Target, a tellurite resistance methyltransferase TehB-like domain-containing protein from Gammaproteobacteria: MAEHVESPPAPAQLLEQFLPQLLATVELGEFVDLACGAGQNGLLLAQHGARVCFADRNEEALQRCQTAIERLPTAQQVGIRERVRYWPVDLEVEGENPLAGQSFAAVLVFRYLHRPLIPFLKQTIKPGGLLVYETFTVANRQFGRPNNERFLLQPGELGSWFADWQILHSEELLEQQPVPRAVAQLVARKPG

Starting binder, a nanobody numbered sequentially rather than by an antibody scheme: QVQLVESGGALVQPGGSLRLSCAASGFTSSIGYARWYRQAPGKEREWVAGMSLVIGITSYEDSVKGRFTISRDDARNTVYLQMNSLKPEDTAVYYCNVLDNRQYWGQGTQVTVSS

Modelled complex:
């Protein structure tokens, strides 16, 4: 029986929508894909010339990011390898700022929520930099996991944390395809 | 080593069309994103159009949507800007820009839309 290699997940449509704005910040500094998983979001930006830090506590996830880059056409690999780094990091360490000493032009956060991290996210983004954040809301309980309130945004909560920033996009929505889910989306620019 | 060479700028009447070209050379890695900017006299340089060379998505500044089209010719390593229904306010120096963790710029090509 032949073994199939599954395709990596597609990058988020929210990133494709705001690609021009994200790429306008590339010379401001490095991007980070926080809790990056398979790395599909950070990889999209690296393929477009951004410097990207892939951050995840799971070292197997970071190995999958590296493998995904090694499978790209050789012409893409050379530039991308010089622009990426892998950061094994526990973003939930109590009593300290896990992002201390880091400064990013853009932060990508998808399917991840740890409320104590939010003030540190705001600090780690450079003035004029961007946040792109999408994760589940409490309405997602109707579809299954995640269903623990610790991992679910309350109505309006995501936007409220960044109300003092320039809001480029803020929506709470239900999606039926490919799998039903309820999410909040935010794209915001740190004042300068 | 890295070179972007724009061409195709000219004087045209309102309502006319032009096709700008940007030939890219000297890059050691594949280019992910190409852009056109323009700068009118006394104004700041503004973004006009962009194209992902990875996933093919194009984007346009609102005032040019429906009139301008960005495209590429992979065989010639060239990016184009087709400009239709030109207006006097499109008068500017048009710059090709390529993004690879920093911006690379061409020298620009003059477009003048006047009767």
């Amino acid at each position: 029986m032949a073994e199939h290699v599954e395709s990596p997940p597609a990058p988020a449509q929210l990133l494709e929508q705001f690609l021009p704005q994200l790429l306008a910040t590339v010379e401001l500094g490095e991007f980070v894909d926080l809790a990056c998983g398979a790395g599909q979001n950070g990889l999209l930006l690296a393929q477009h010339g951004a410097r990207v830090c892939f951050a995840d506590r799971n070292e197997e996830a970071l190995q999958r990011c590296q493998t995904a880059i090694e499978r790209l056409p050789t012409a893409q690999q050379v530039g991308i390898r010089e622009r990426v780094r892998y950061w094994p990091v526990d973003l939930e360490v109590e009593g300290e700022n896990p992002l201390a000493g880091q400064s990013f032009a853009a932060v990508l956060v998808f399917r991840y929520l740890h409320r104590p991290l939010i003030p540190f996210l705001k600090q780690t983004i450079k003035p004029g930099g961007l946040l792109v954040y999408e994760t589940f809301t409490v309405a997602n309980r109707q579809f299954g996991r995640p269903n623990n309130e610790r991992f679910l945004l309350q109505p309006g909560e995501l936007g409220s944390w960044f109300a003092d920033w320039q809001i480029l996009h803020s929506e709470e929505l239900l999606e039926q395809q490919p799998v039903p889910r309820a999410v909040a989306q935010l794209v915001a620019r740190k004042p300068g | 080593q890295v070179q972007l060479v724009e061409s195709g700028g000219a004087l045209v009447q309102p309502g006319g069309s032009l096709r700008l070209s940007c030939a890219a050379s000297g890059f050691t890695s594949s280019i992910g994103y190409a852009r056109w900017y323009r700068q009118a006299p006394g104004k700041e340089r503004e973004w006009v159009a962009g194209m992902s060379l990875v996933i093919g998505i194009t984007s346009y500044e609102d005032s040019v949507k429906g009139r301008f089209t960005i495209s590429r010719d992979d065989a010639r390593n060239t990016v184009y800007l087709q400009m239709n229904s030109l207006k006097p306010e499109d008068t500017a120096v048009y710059y090709c820009n390529v993004l690879d963790n920093r911006q690379y710029w061409g020298q620009g090509t003059q477009v003048t839309v006047s009767s």

The site was mostly helical. The target presented hydrophobic L19, L23 and V26, polar Q47 and H48, and charged E16, E27 and R83, along with backbone at G49 and A75. All three of the binder's CDR loops reached this surface. Every structure and binding outcome here came from a prediction model, and none was measured experimentally. Each variant was compared with the parent sequence, the best design up to that point.

The first substitution was V54->I in the binder's CDR2, where valine lay against the target's Q47 and H48. It was predicted to strengthen binding and entered the parent sequence. Isoleucine kept both partners, and its extra carbon probably covered them more fully.

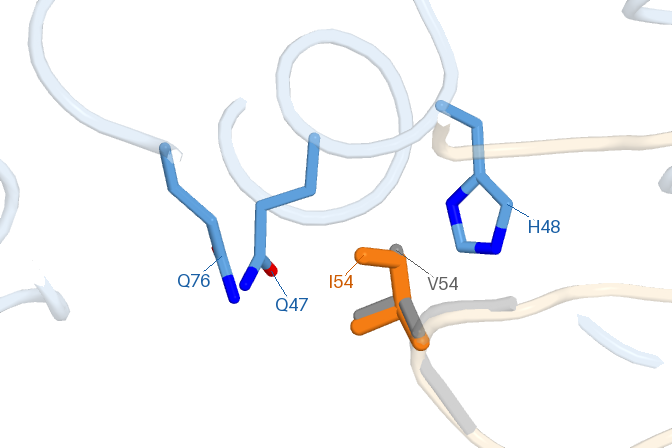
V54->I beside the target's Q47, H48 and Q76, with the old side chain gray, the new one orange and target residues blue. Here and below, any dashes link polar atoms that lie close in one sampled model; the text follows the consensus of the predictions, so the two can differ.

Y33->W in CDR1 was combined with I57->K in CDR2. The tyrosine had touched the target's L19, L23 and H48, and the isoleucine its E16. Predicted affinity fell, and the model could not place the variant reliably. A bulkier ring or a lost hydrophobic contact might have been responsible, but the two effects could not be separated.

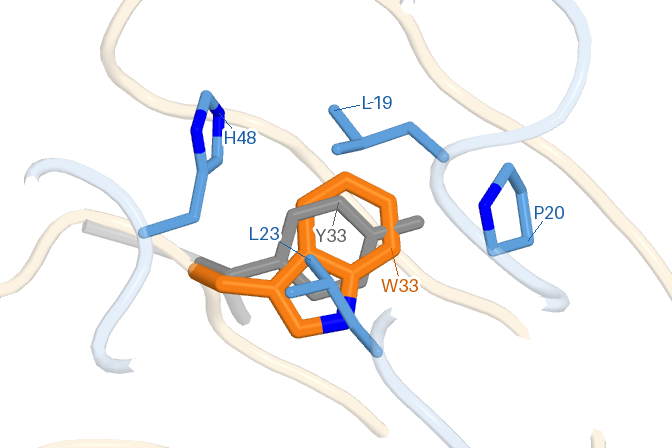
Y33->W with the target's L19, P20, L23 and H48.

In CDR3, L99->Y replaced a leucine resting on the target's L23 and V26. This variant was expected to be a much weaker binder. No dependable complex emerged, perhaps because a large, polar-tipped ring fitted poorly against that aliphatic patch.

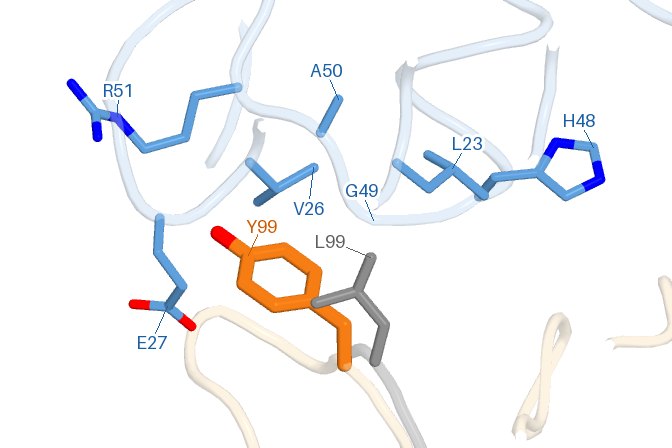
L99->Y, laid onto the parent's pose, near the target's L23, V26 and H48.

S52->G removed a CDR2 side chain that touched the target's H48 and hydrogen-bonded to it. The calculation strongly disfavored the change and left the binding mode uncertain. Glycine has no hydroxyl to make that bond, and it may also have loosened the loop.

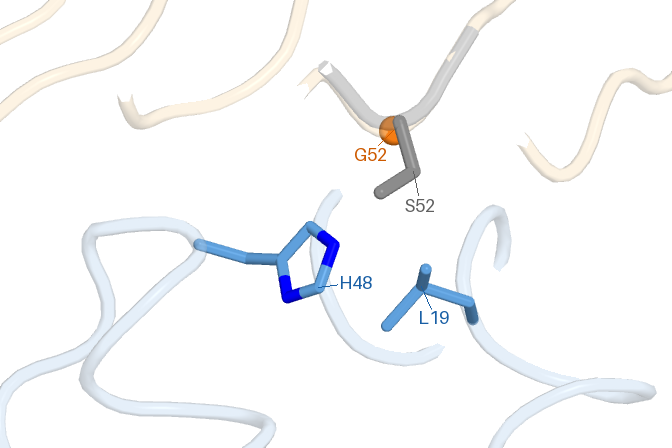
S52->G, overlaid on the parent's pose, with the target's L19 and H48.

G32->R put a long, charged side chain in CDR1, where glycine only grazed the target's Q47 and H48. Predicted affinity dropped sharply, and the binder found no well-defined position. There was probably too little room so close to the target.

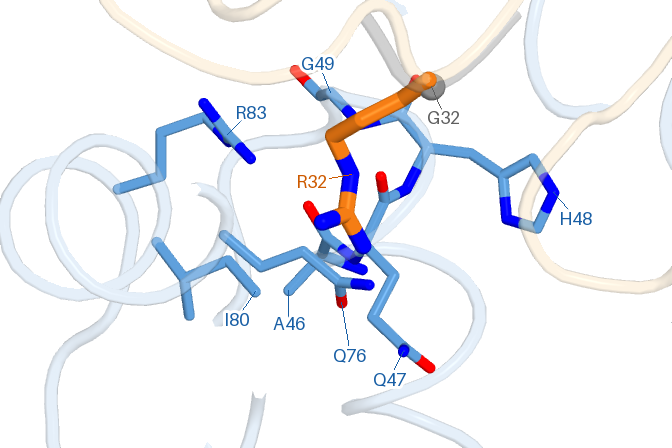
G32->R in the parent's pose, near the target's Q47, H48 and Q76.

L99->I exchanged the leucine against the target's L23 and V26 for its isomer. The variant was predicted to bind more weakly, and its placement was unreliable. Since hydrophobicity hardly changed, shape was the likelier cause: isoleucine branches closer to the backbone.

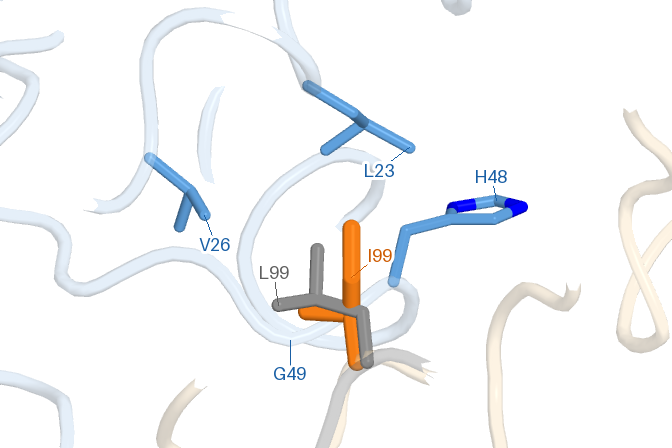
L99->I with the target's L23, V26, H48 and G49.

I54->S placed a small polar residue where isoleucine covered the target's Q47 and H48. It was predicted to weaken binding greatly, with no trustworthy structure to inspect. Even polar target residues offer carbon surfaces and ring faces to pack against, and serine was probably too short to use them.

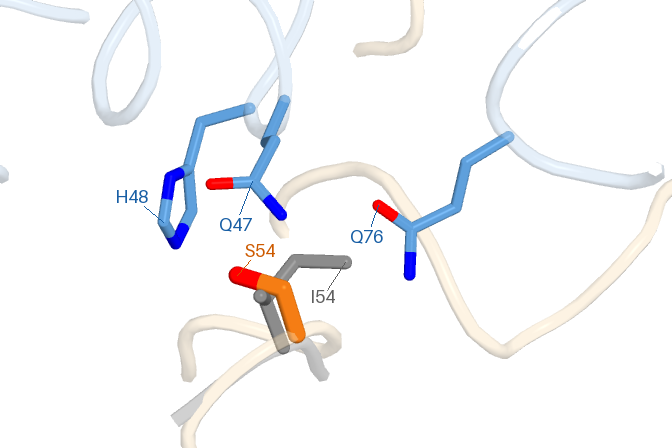
I54->S, superposed on the parent's pose, beside the target's Q47, H48 and Q76.

S30->G altered a CDR1 residue that touched the target's A75 and shared a backbone-to-backbone hydrogen bond with it. The calculation disfavored this variant and did not settle on a complex. Glycine could in principle make the same bond, so added flexibility or lost side-chain contact was a plausible explanation.

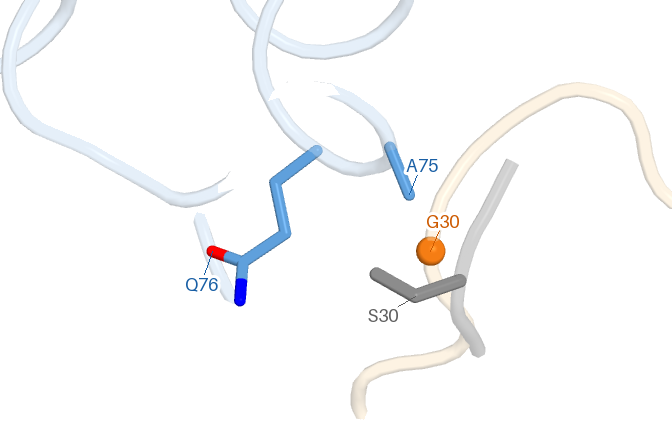
S30->G with the target's A75 and Q76.

D100->N and N101->G were made together in CDR3. In the parent sequence both residues engaged the target's R83, D100 through a salt bridge and N101 through a hydrogen bond and close contact. Predicted affinity rose substantially, and both substitutions were carried forward.

N100 now hydrogen-bonded to the target's R83, while the backbone of G101 bonded to the target's G49 backbone and to its R51. The binder's Y33 lost contact with the target's L19. Glycine may have let the loop settle closer, with asparagine preserving a link to the arginine, although neither substitution was tested alone.

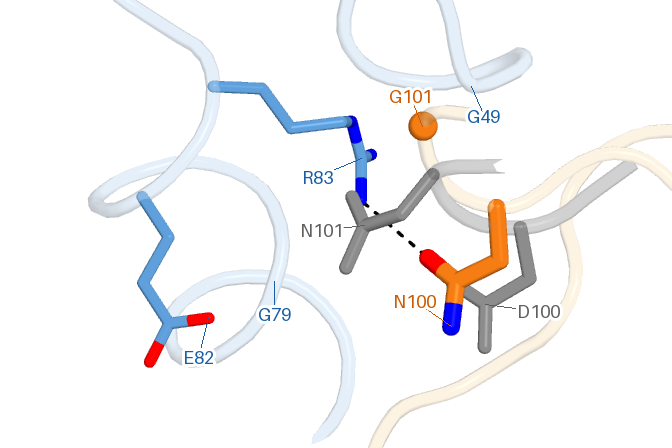
D100->N and N101->G near the target's G49, G79, E82 and R83.

S52->I swapped the serine bonded to the target's H48 for a larger, nonpolar residue. A much weaker binder was expected, and the model offered no reliable arrangement. Like glycine, isoleucine lacks a hydroxyl, so both results suggested that this hydrogen bond mattered.

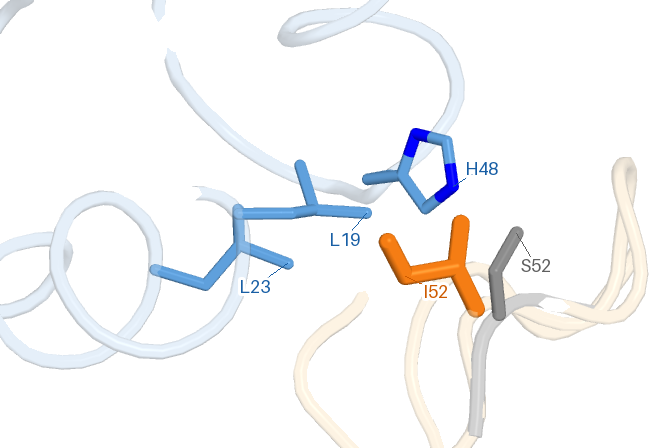
S52->I, laid onto the parent's pose, with the target's L19, L23 and H48.

The next variant carried R35->L and R102->L. The binder's R35 had hydrogen-bonded to the backbone of the target's L23, whereas R102 only brushed the target's V26, E27 and G49. The pair was strongly disfavored by the calculation, and the docking became uncertain. Leucine could not replace the bond from R35, a possible cause that the double change left unproven.

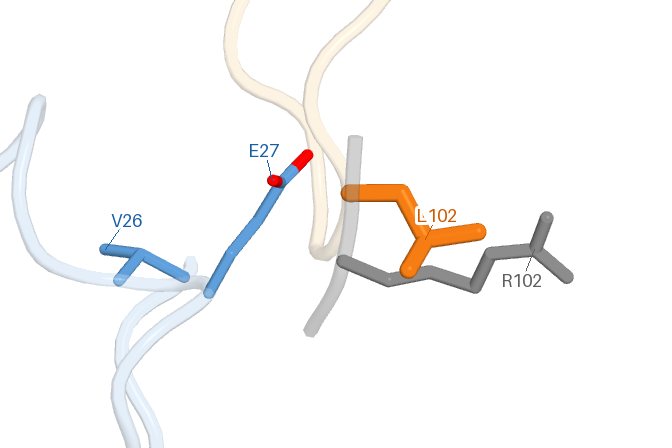
R102->L beside the target's V26 and E27.

L99->A shortened the side chain lying on the target's L23 and V26. Predicted affinity stayed about the same, and the parent sequence was kept. However, the binder adopted a different pose, with A99 against the target's Q17. The result therefore did not show that the original interface could do without leucine.

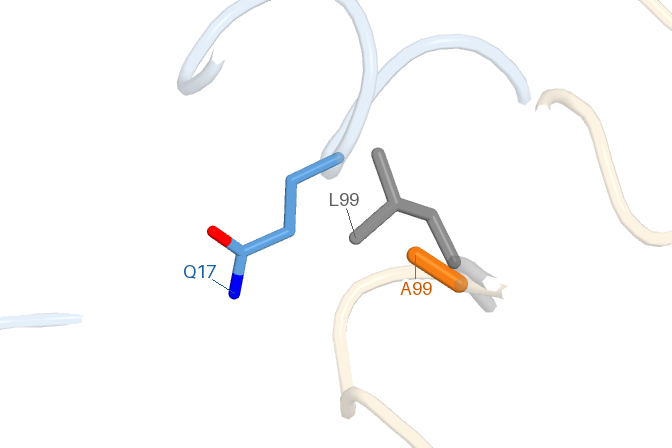
L99->A with the target's Q17, the parent binder laid onto the variant's pose.

I54->L moved the branch point of the side chain facing the target's Q47 and H48. This was predicted to weaken binding. Leucine reached the same partners, but the binder's Q103 lost its backbone hydrogen bond to the target's E27. The altered shape may have shifted how the whole nanobody sat.

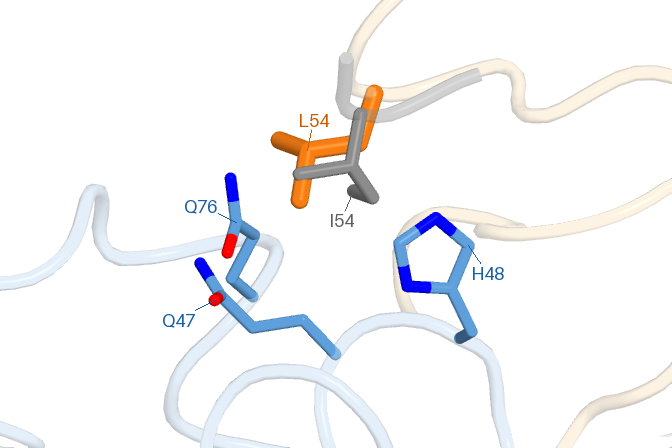
I54->L next to the target's Q47, H48 and Q76.

S29->D added a negative charge to CDR1, where serine touched the target's V78. Binding was predicted to be essentially unchanged, and the substitution was not retained. Aspartate formed a salt bridge with the target's R83, and it touched the target's G79 and hydrogen-bonded to that backbone. The cost of stripping water from a carboxylate may have offset these gains.

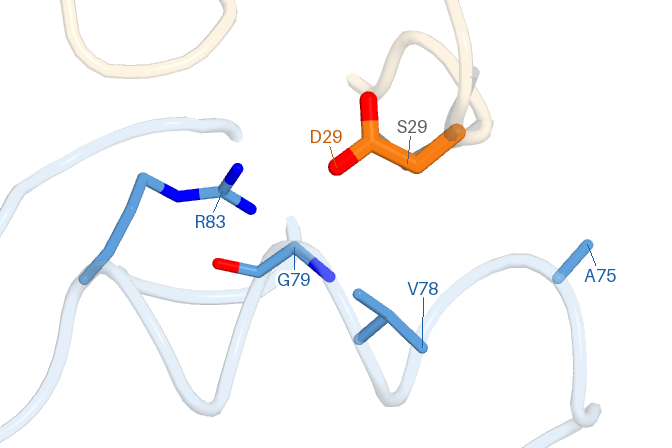
S29->D with the target's A75, V78, G79 and R83.

L99->H brought a polar ring to the position that contacted the target's L23 and V26. Predicted affinity fell steeply, and no credible binding geometry was found. As with tyrosine, a flat ring with polar atoms seemed a poor match for this patch.

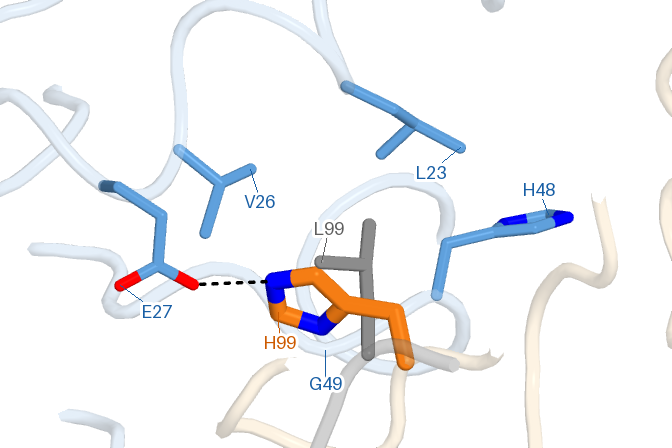
L99->H near the target's L23, V26, E27 and H48.

S29->F replaced the serine beside the target's V78 with a large hydrophobe. The variant was predicted to bind far more weakly and could not be positioned with confidence. Given that aspartate was tolerated, the ring was probably too bulky.

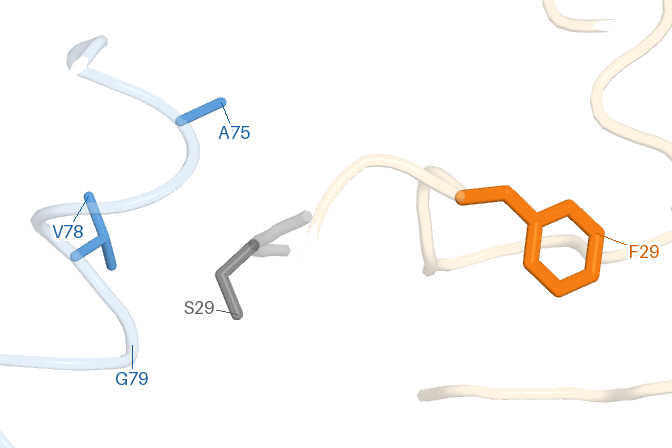
S29->F, overlaid on the parent's pose, with the target's A75, V78 and G79.

Y33->F was paired with I54->V. The tyrosine had lain against the target's L23 and H48, and the isoleucine against its Q47 and H48. Together they were predicted to weaken binding severely, leaving the complex unresolved. Returning to valine undid an earlier gain, and losing the tyrosine hydroxyl may have added to the cost, but their shares were unknown.

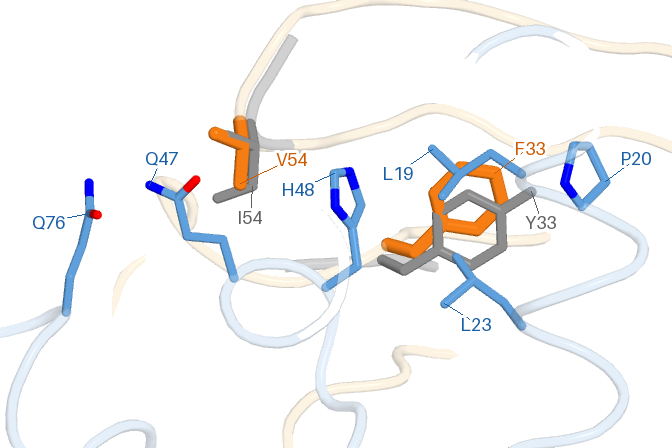
Y33->F and I54->V around the target's L19, L23, Q47 and H48.

R102->T shortened the CDR3 residue that made glancing contact with the target's V26, E27 and G49. The variant was expected to be a stronger binder and became the parent sequence. Threonine only skimmed the target's G49, so the contacts did not explain the gain.

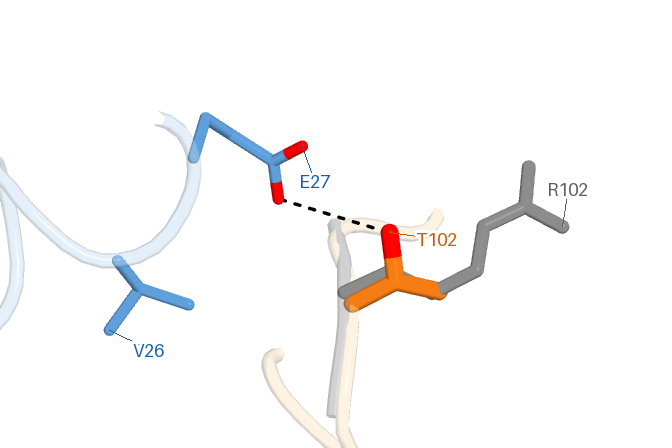
R102->T with the target's V26 and E27.

The best design overall carried V54->I, D100->N, N101->G and R102->T. It was predicted to bind much more tightly than the starting nanobody, with a confidently modelled interface.

Final binder: QVQLVESGGALVQPGGSLRLSCAASGFTSSIGYARWYRQAPGKEREWVAGMSLIIGITSYEDSVKGRFTISRDDARNTVYLQMNSLKPEDTAVYYCNVLNGTQYWGQGTQVTVSS

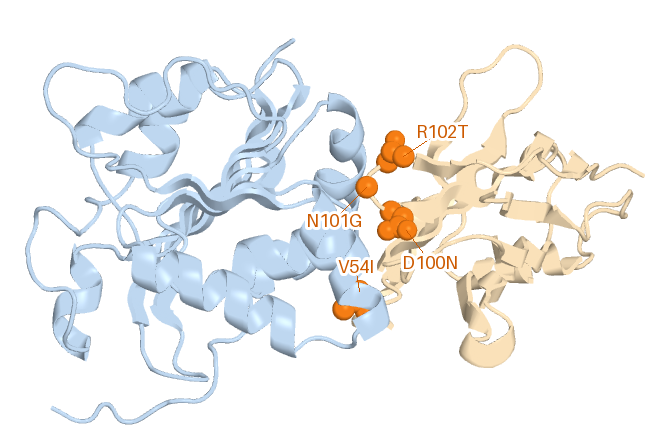
The final complex, with the target pale blue, the binder pale orange and the side chains that differ from the start as orange spheres.

Taken together, the predictions favored a close fit around the target's Q47 and H48: a small hydrogen-bonding serine at binder position 52, isoleucine at 54, and glycine rather than arginine at 32. Leucine at binder position 99 best suited the target's L23 and V26 in this pose. The binder's Y33 and R35 also engaged the target's L23, and its I55 and I57 met the target's E16, although none of these four was changed alone.

Elsewhere, the predictions favored the binder's S30 against the target's A75, the N100 and G101 pair for hydrogen bonds to the target's R83, G49 and R51, and threonine over arginine at binder position 102. They argued against rings at binder positions 29 and 99, losing the hydroxyl at 52, and shrinking or reshaping the isoleucine at 54. An added salt bridge from position 29 brought no predicted benefit.